# Reading an antibody interface on a recombinase domain

The starting design is an antibody Fv whose heavy chain (HC) and light chain (LC) sit across loops, helices and strand segments of a resolvase/invertase-type recombinase catalytic domain-containing protein from Oscillospiraceae. All structures and binding outcomes here come from computation, not measurement.

Target: MRAWLYCRVTNGWDADSRDHLALQKAELERFCAEQGLTVAGATMVTGSGKKELQELVRSGVDQDAYDVLVGVSATRFGGDILSLLQMGKALAEQGKGLCMVRENISTHPDIVLQSVSEPSESQEMRGLSL

Starting design: VH: EVQLQQSGAELVRPGASVKLSCTASGFTGKWGKMHWVKQRPEQGLEWIGRIVPRSGVARYAPKFQDKATITADTSSNTAYLQLSSLTSEDTAVYYCTRLERKPSSQKIYWGQGTTLTVSS VL: DIQMTQTTSSLSASLGDRVTISCRASQDINNNLNWYQQKPDGTVKLLIYYASNLQSGVPSRFSGSGSGTDYSLTISNLEQEDIATYFCQQDRRLPWTFGGGTKLEIK

The two are predicted to dock like this:
């Protein structure tokens, strides 16, 4: 299963913001190694990332370059829960998943994010609604 | 273990339509994708398109967008390939394939193939 | 569309030989390359995925290598059951595209 990493910070002029991008990428690479996912690529964004994320969703579908889009948290994909749900639905229609590692959430049913086989209610609710 | 059973050979007249079927059994992936591939001796293997059975969303190669319609019935685990306005160029063996990607593995299964003959 | 080229259409070898089948993509496919075996009866099986990963149940005498645009399938210790046509296929982008195939015969 091929993963595309999405890392975003709001402000790129701060040195902490740059370390935060590298820390996000390292966390996602570690997650992929633990899950057995192949890293197909990474998108690193400074700013809102709205346009870059829309392009990444479209190109992933059109080019078939990845099976799952992975970020460290929901806030990295933006602050709007409706946009997040719409993105997850668009990916799912094409048989692609969305993962938020820190929330322990995956829309891909073949990715198990917990060491036990009992997913959280929040994770189930989001997977079911998408 | 996944098995793909395709419908039997078809002999049809030019201008007609045909609907080929591919029934999957024993699959373990929940987001498996069903693909259709055409094989002719002189043209090799050509990808027609694929469907995500859960959503019903299909994608096609540009060459086949006006020729093929791919559908799926999740209740019977069956994918269909409908070919319209048949010509001698549609005479081929048609394979269905099922792609399942799990975190650390990938499986691609092939059906036995269906021979379509378009004869005047 | 990404063109896949197998320059060798036919190959003859002896039992026990090591054979290598080459495949070239028209652009970088980032290891998104699969190898298939088609037996004379039309049966098709996946051998190698993502350029070098051996599919479960495939004998270890099969191996895949390469990167970028250039990829190879190697069959060591050739056996009678290896009589088949071998295809490469890219899954970097849609549409999927296939090489023209390499027919392997035992002399």
């Amino acid at each position: 299963m091929r993963a595309w990493l999405y890392c975003r910070v709001t402000n790129g002029w701060d040195a902490d913001s740059r370390d935060h991008l590298a820390l996000q990428k390292a966390e996602l690479e570690r997650f992929c190694a633990e899950q057995g996912l192949t890293v197909a690529g990474a998108t690193m964004v400074t700013g809102s990332g709205k346009k870059e994320l829309q392009e990444l969703v479209r190109s992933g579908v059109d080019q078939d370059a990845y099976d799952v889009l992975v970020g460290v948290s929901a806030t990295r994909f933006g602050g709007d829960i409706l946009s997040l749900l719409q993105m997850g639905k668009a990916l799912a229609e094409q048989g692609k998943g969305l993962c938020m590692v820190r929330e322990n959430i995956s829309t891909h049913p073949d990715i198990v994010l917990q060491s036990v086989s009992e997913p959280s209610e929040s994770q189930e609710m989001r997977g079911l609604s998408l | 273990e996944v098995q793909l059973q395709q419908s039997g050979a078809e002999l049809v007249r030019p201008g007609a339509s045909v609907k080929l079927s591919c029934t999957a059994s024993g699959f373990t992936g929940k987001w498996g994708k069903m693909h259709w591939v055409k094989q002719r001796p002189e043209q090799g293997l050509e990808w027609i398109g694929r469907i995500v059975p859960r959503s019903g969303v299909a994608r096609y190669a540009p060459k086949f967008q006006d020729k093929a319609t791919i559908t799926a019935d999740t209740s019977s685990n069956t994918a269909y390939l409908q070919l319209s306005s048949l010509t001698s160029e549609d005479t081929a063996v048609y394979y269905c394939t099922r792609l399942e990607r799990k975190p650390s593995s990938q499986k691609i299964y092939w059906g036995q193939g269906t021979t379509l003959t378009v004869s005047s | 569309d990404i063109q896949m080229t197998q320059t060798t259409s036919s190959l003859s070898a002896s039992l026990g030989d090591r054979v290598t089948i080459s495949c070239r993509a028209s652009q970088d496919i980032n290891n998104n390359l699969n190898w298939y075996q088609q037996k004379p009866d039309g049966t098709v099986k996946l051998l190698i995925y993502y350029a070098s990963n051996l599919q479960s149940g495939v004998p270890s005498r099969f191996s895949g290598s390469g990167s970028g645009t250039d990829y190879s399938l190697t069959i060591s210790n050739l056996e009678q059951e290896d009589i088949a046509t071998y295809f490469c296929q890219q899954d970097r982008r849609l549409p999927w595209t296939f090489g023209g195939g390499t027919k392997l015969e035992i002399k």

Numbering is sequential along each chain. Antibody residues are marked HC or LC, and unmarked ones belong to the target.

HC Trp31 lies against a patch including Ala92, Gly95 and Pro109, while CDR-H2 meets Glu93 and Gln94. CDR-H3 holds the backbone of Met1, and CDR-L3 rests on Gln63 and Asp64. Each candidate is compared with the reference, the best design so far.

## HC S55D

What happens when a CDR-H2 serine becomes aspartate? Predicted binding is far weaker. HC Ser55 touches Glu93 and hydrogen-bonds to its backbone, whereas the candidate cannot be placed reliably. Repulsion between neighbouring acids is a plausible cause.

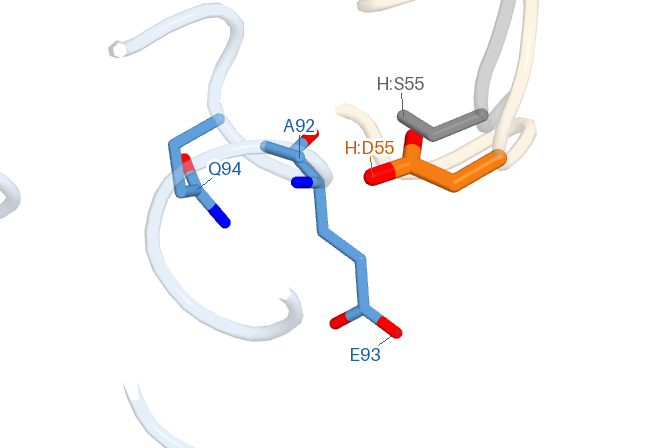
HC S55D overlaid on the earlier pose near target Ala92, Glu93 and Gln94, with the old side chain gray, the new orange and the target blue. In every panel, a dashed line is a polar contact in that particular model; the discussion ignores those that don't recur across predictions.

## HC K33D/K102Y

How does exchanging lysines in CDR-H1 and CDR-H3 for aspartate and tyrosine fare? The candidate ranks far lower, and its placement is uncertain. HC Lys33 sits near the like-charged Lys96 but also bonds to the Gln94 backbone, while HC Lys102 pairs backbones with Met1. Neither replacement can be blamed alone.

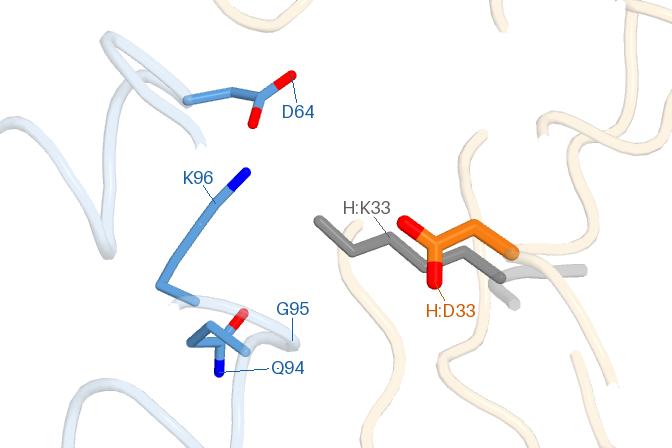
HC K33D near target Asp64, Gln94, Gly95 and Lys96.

## HC S55N

What about neutral asparagine at HC position 55? Predicted affinity falls. The bond to Glu93 survives, but HC Lys33 and HC Val52 lose touch with Gly95. The larger amide may shift the fit enough to outweigh gains elsewhere, including a salt bridge to Asp64.

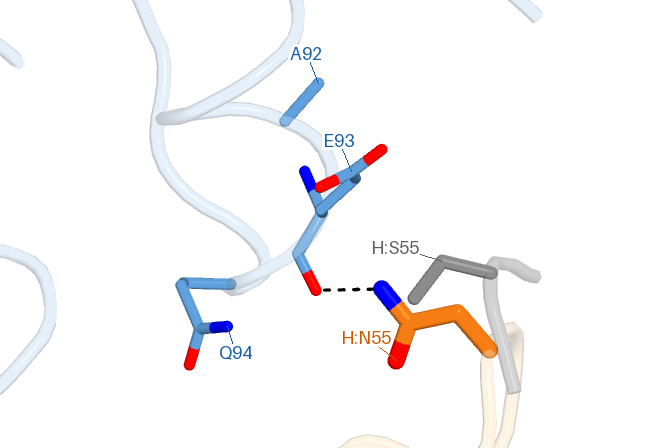
HC S55N beside target Ala92, Glu93 and Gln94.

## HC V57L

Does a longer hydrophobic side chain matter at this CDR-H2 site? Predicted binding is about the same, so the reference stays. HC Val57 only grazes Glu93 and Gln94, while leucine settles against Glu93. Covering a charged residue with hydrocarbon probably earns little.

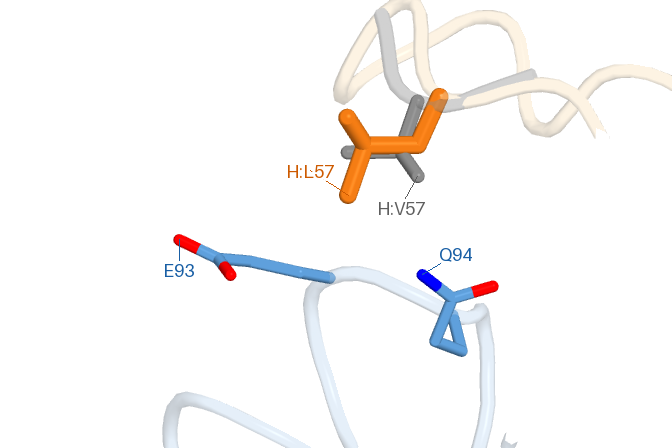
HC V57L beside target Glu93 and Gln94.

## HC V52F/LC N32T

What follows from pairing phenylalanine in CDR-H2 with threonine in CDR-L1? By the model, this candidate is far less likely to bind. In the reference, HC Val52 nestles against Gln94 and Gly95, and LC Asn32 hydrogen-bonds to Arg2. No dependable arrangement emerges afterwards. The ring may crowd the site, but the two effects cannot be separated.

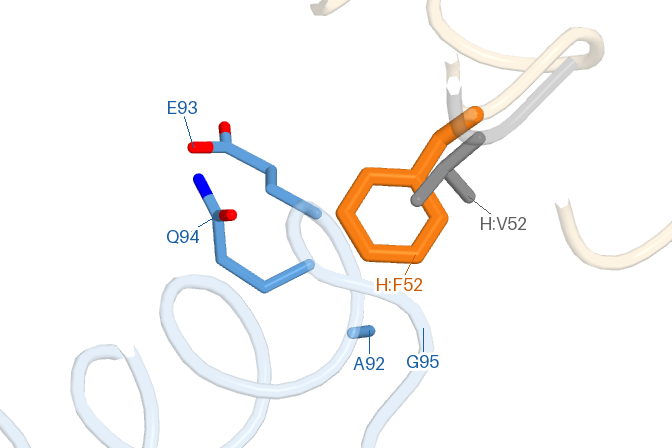
HC V52F overlaid on the earlier pose near target Ala92 through Gly95.

## HC W31Y/V57A

What if side chains shrink in both CDR-H1 and CDR-H2? Predicted affinity rises, and both replacements enter the reference. HC Tyr31 keeps the tryptophan's partners except Thr107, and HC Ala57, like valine, only skims the target. LC Leu94 gains a backbone bond to Gln63, while HC Lys33 loses its bond to Gln94. A smaller aromatic ring seems sufficient, though the credit belongs to the pair.

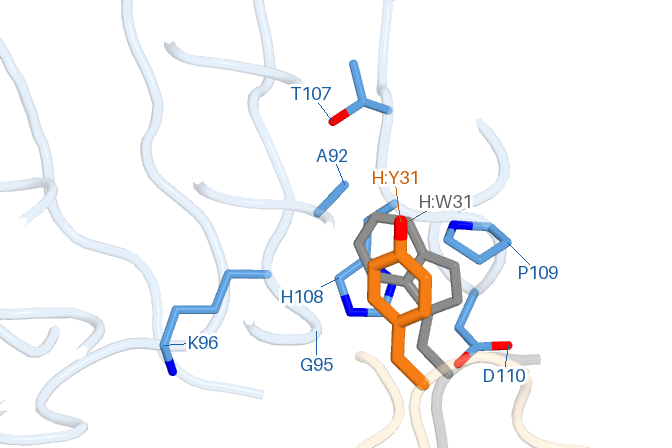
HC W31Y among target Ala92, Gly95, Lys96 and Thr107 through Asp110.

## LC N32W

How does tryptophan fare in CDR-L1? The ranking is essentially unchanged, and asparagine stays. LC Asn32 now only brushes Arg2, whereas tryptophan leans on Arg2 and Thr38. Extra contact with these polar residues apparently adds little.

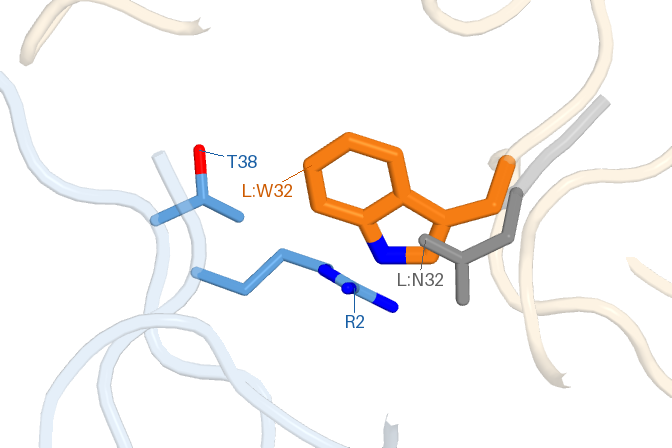
LC N32W beside target Arg2 and Thr38.

## HC P103L

What does leucine do in place of the CDR-H3 proline? It is predicted to diminish binding sharply. Both residues pair backbones with Met1 and touch Leu37 and Ile111. Elsewhere, however, HC Lys30 loses Pro109 and Asp110, and HC Tyr31 loses Gly95. Proline restricts backbone motion, so it may hold a loop shape that also helps seat CDR-H1.

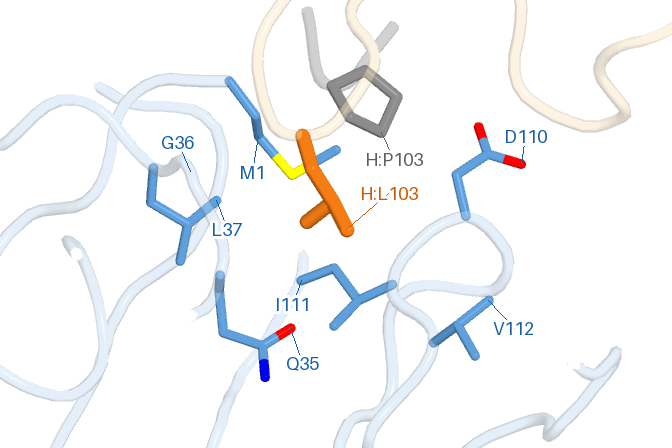
HC P103L near target Met1, Leu37, Asp110 and Ile111.

## LC R93I

What comes of trading a CDR-L3 arginine for isoleucine? Predicted binding is stronger, making this the reference. Either side chain rests on Gln63, and the gains appear in the other chain. HC Arg50 forms a salt bridge with Asp64, HC Val52 regains Gly95, and HC Arg59 bonds to the Asp62 backbone. The compact, uncharged residue may let CDR-H2 settle more closely.

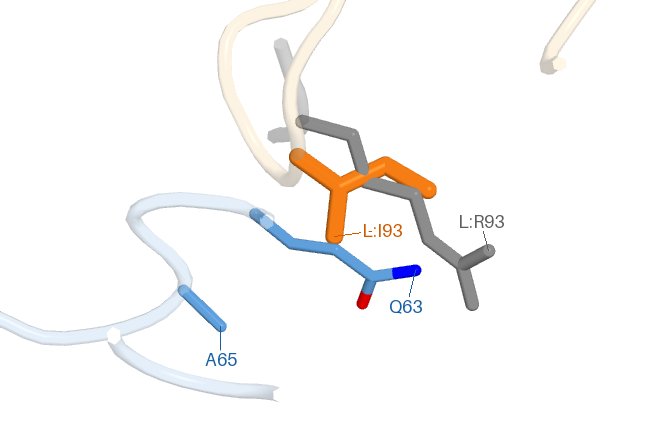
LC R93I beside target Gln63 and Ala65.

## LC L94F

And if the neighbouring leucine becomes aromatic? The candidate ranks lower. Phenylalanine keeps the backbone bond to Gln63 and still touches Asp64, but no longer nestles against Gln63. HC Lys33 and HC Arg50 both lose salt bridges to Asp64, suggesting that the ring disturbs charge pairing there.

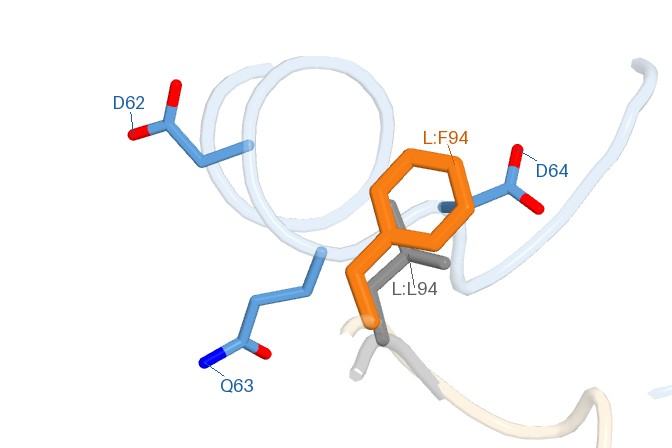
LC L94F beside target Asp62, Gln63 and Asp64.

## HC R54F

How does phenylalanine compare with arginine at this CDR-H2 position? It is predicted to boost binding and is carried forward. HC Arg54 has no consistent partner, whereas the ring lies on Ala92, whose methyl group suits a hydrophobic neighbour. That contact probably helps, although polar contacts also shift: HC Lys102 gains a salt bridge to Asp110 as HC Lys33 loses one to Asp64.

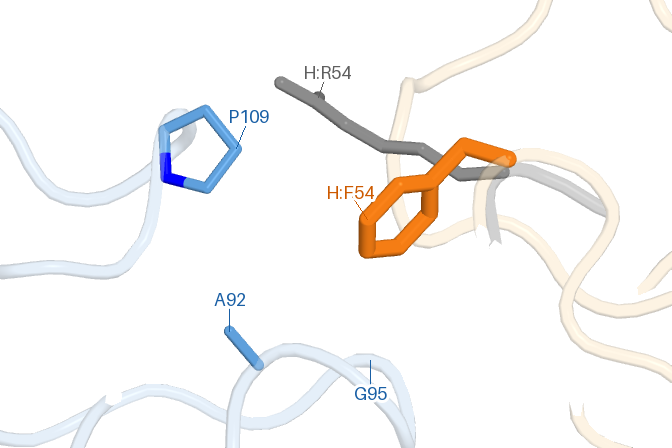
HC R54F near target Ala92, Gly95 and Pro109.

## HC V52Q

What is the effect of glutamine in place of this CDR-H2 valine? Predicted affinity falls steeply. Both touch Gln94 and Gly95, and some contacts are added elsewhere, so the contacts do not explain the drop. Enclosing a longer, polar side chain here may be costly.

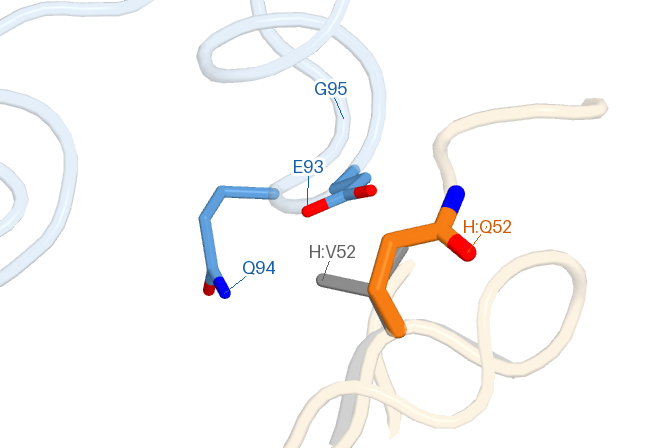
HC V52Q beside target Glu93, Gln94 and Gly95.

## HC S55H

How does histidine do at HC position 55? The candidate ranks far lower. Histidine touches both Ala92 and Glu93, but the hydrogen bond moves from the Glu93 backbone to that of Ala92. Together with aspartate and asparagine, this suggests a site suited to serine's small size.

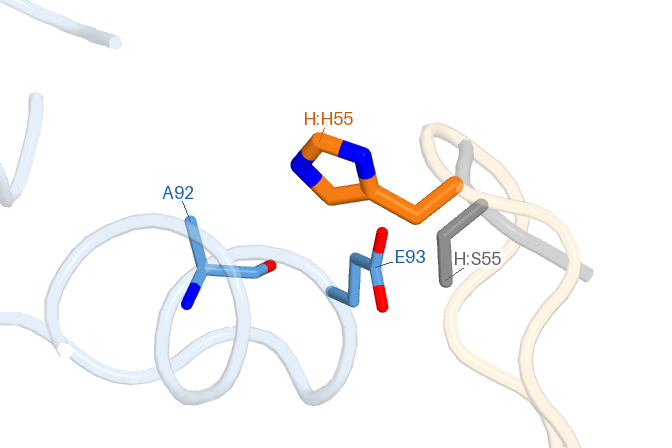
HC S55H beside target Ala92 and Glu93.

## HC F54Q

What happens when the CDR-H2 phenylalanine becomes glutamine? Predicted binding is weaker, so phenylalanine stays. Glutamine gives up Ala92 and, like arginine, finds no lasting partner. This supports the inference that nonpolar contact matters here.

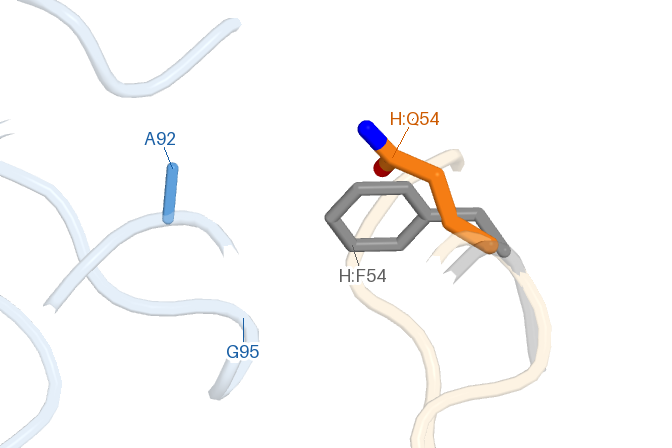
HC F54Q near target Ala92 and Gly95.

## HC W31Y/R54F/V57A with LC R93I

The best design carries these replacements. It ranks far higher than the start, and its interface is predicted with confidence.

Final design: VH: EVQLQQSGAELVRPGASVKLSCTASGFTGKYGKMHWVKQRPEQGLEWIGRIVPFSGAARYAPKFQDKATITADTSSNTAYLQLSSLTSEDTAVYYCTRLERKPSSQKIYWGQGTTLTVSS VL: DIQMTQTTSSLSASLGDRVTISCRASQDINNNLNWYQQKPDGTVKLLIYYASNLQSGVPSRFSGSGSGTDYSLTISNLEQEDIATYFCQQDRILPWTFGGGTKLEIK

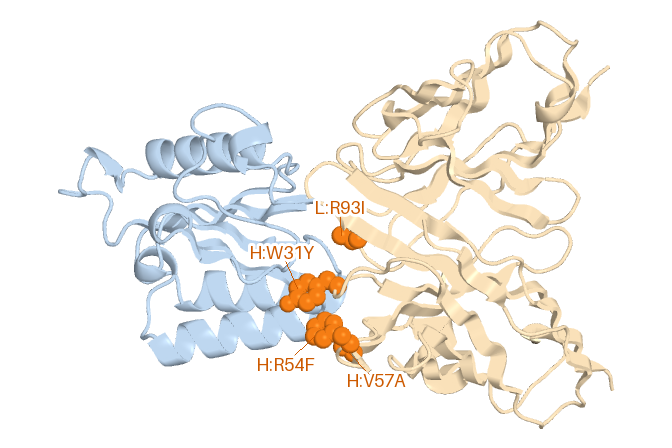
The final complex, with the target pale blue, the binder pale orange and side chains that differ from the start as orange spheres.

The predictions favor aromatic rings around target Ala92: HC Tyr31 reaches across to Gly95, Lys96, His108 and Pro109, with HC Phe54 also on Ala92. Along Glu93 to Gly95 they favor small residues, namely nonpolar HC Val52 and hydrogen-bonding HC Ser55. At Gln63 and Asp64 they prefer aliphatic LC Ile93 and LC Leu94, and beside Met1 the rigid HC Pro103.

Basic side chains meet the target's acids in the final model, though no candidate tests these pairs individually. HC Arg50 pairs with Asp64, HC Arg59 with Asp62, HC Arg101 with Asp67 and HC Lys102 with Asp110.

Extra bulk at HC position 57 or LC position 32 brings no predicted benefit. The predictions argue against larger or acidic residues at HC position 55, glutamine at HC positions 52 and 54, leucine at HC position 103 and phenylalanine at LC position 94, even where the local contacts largely survive.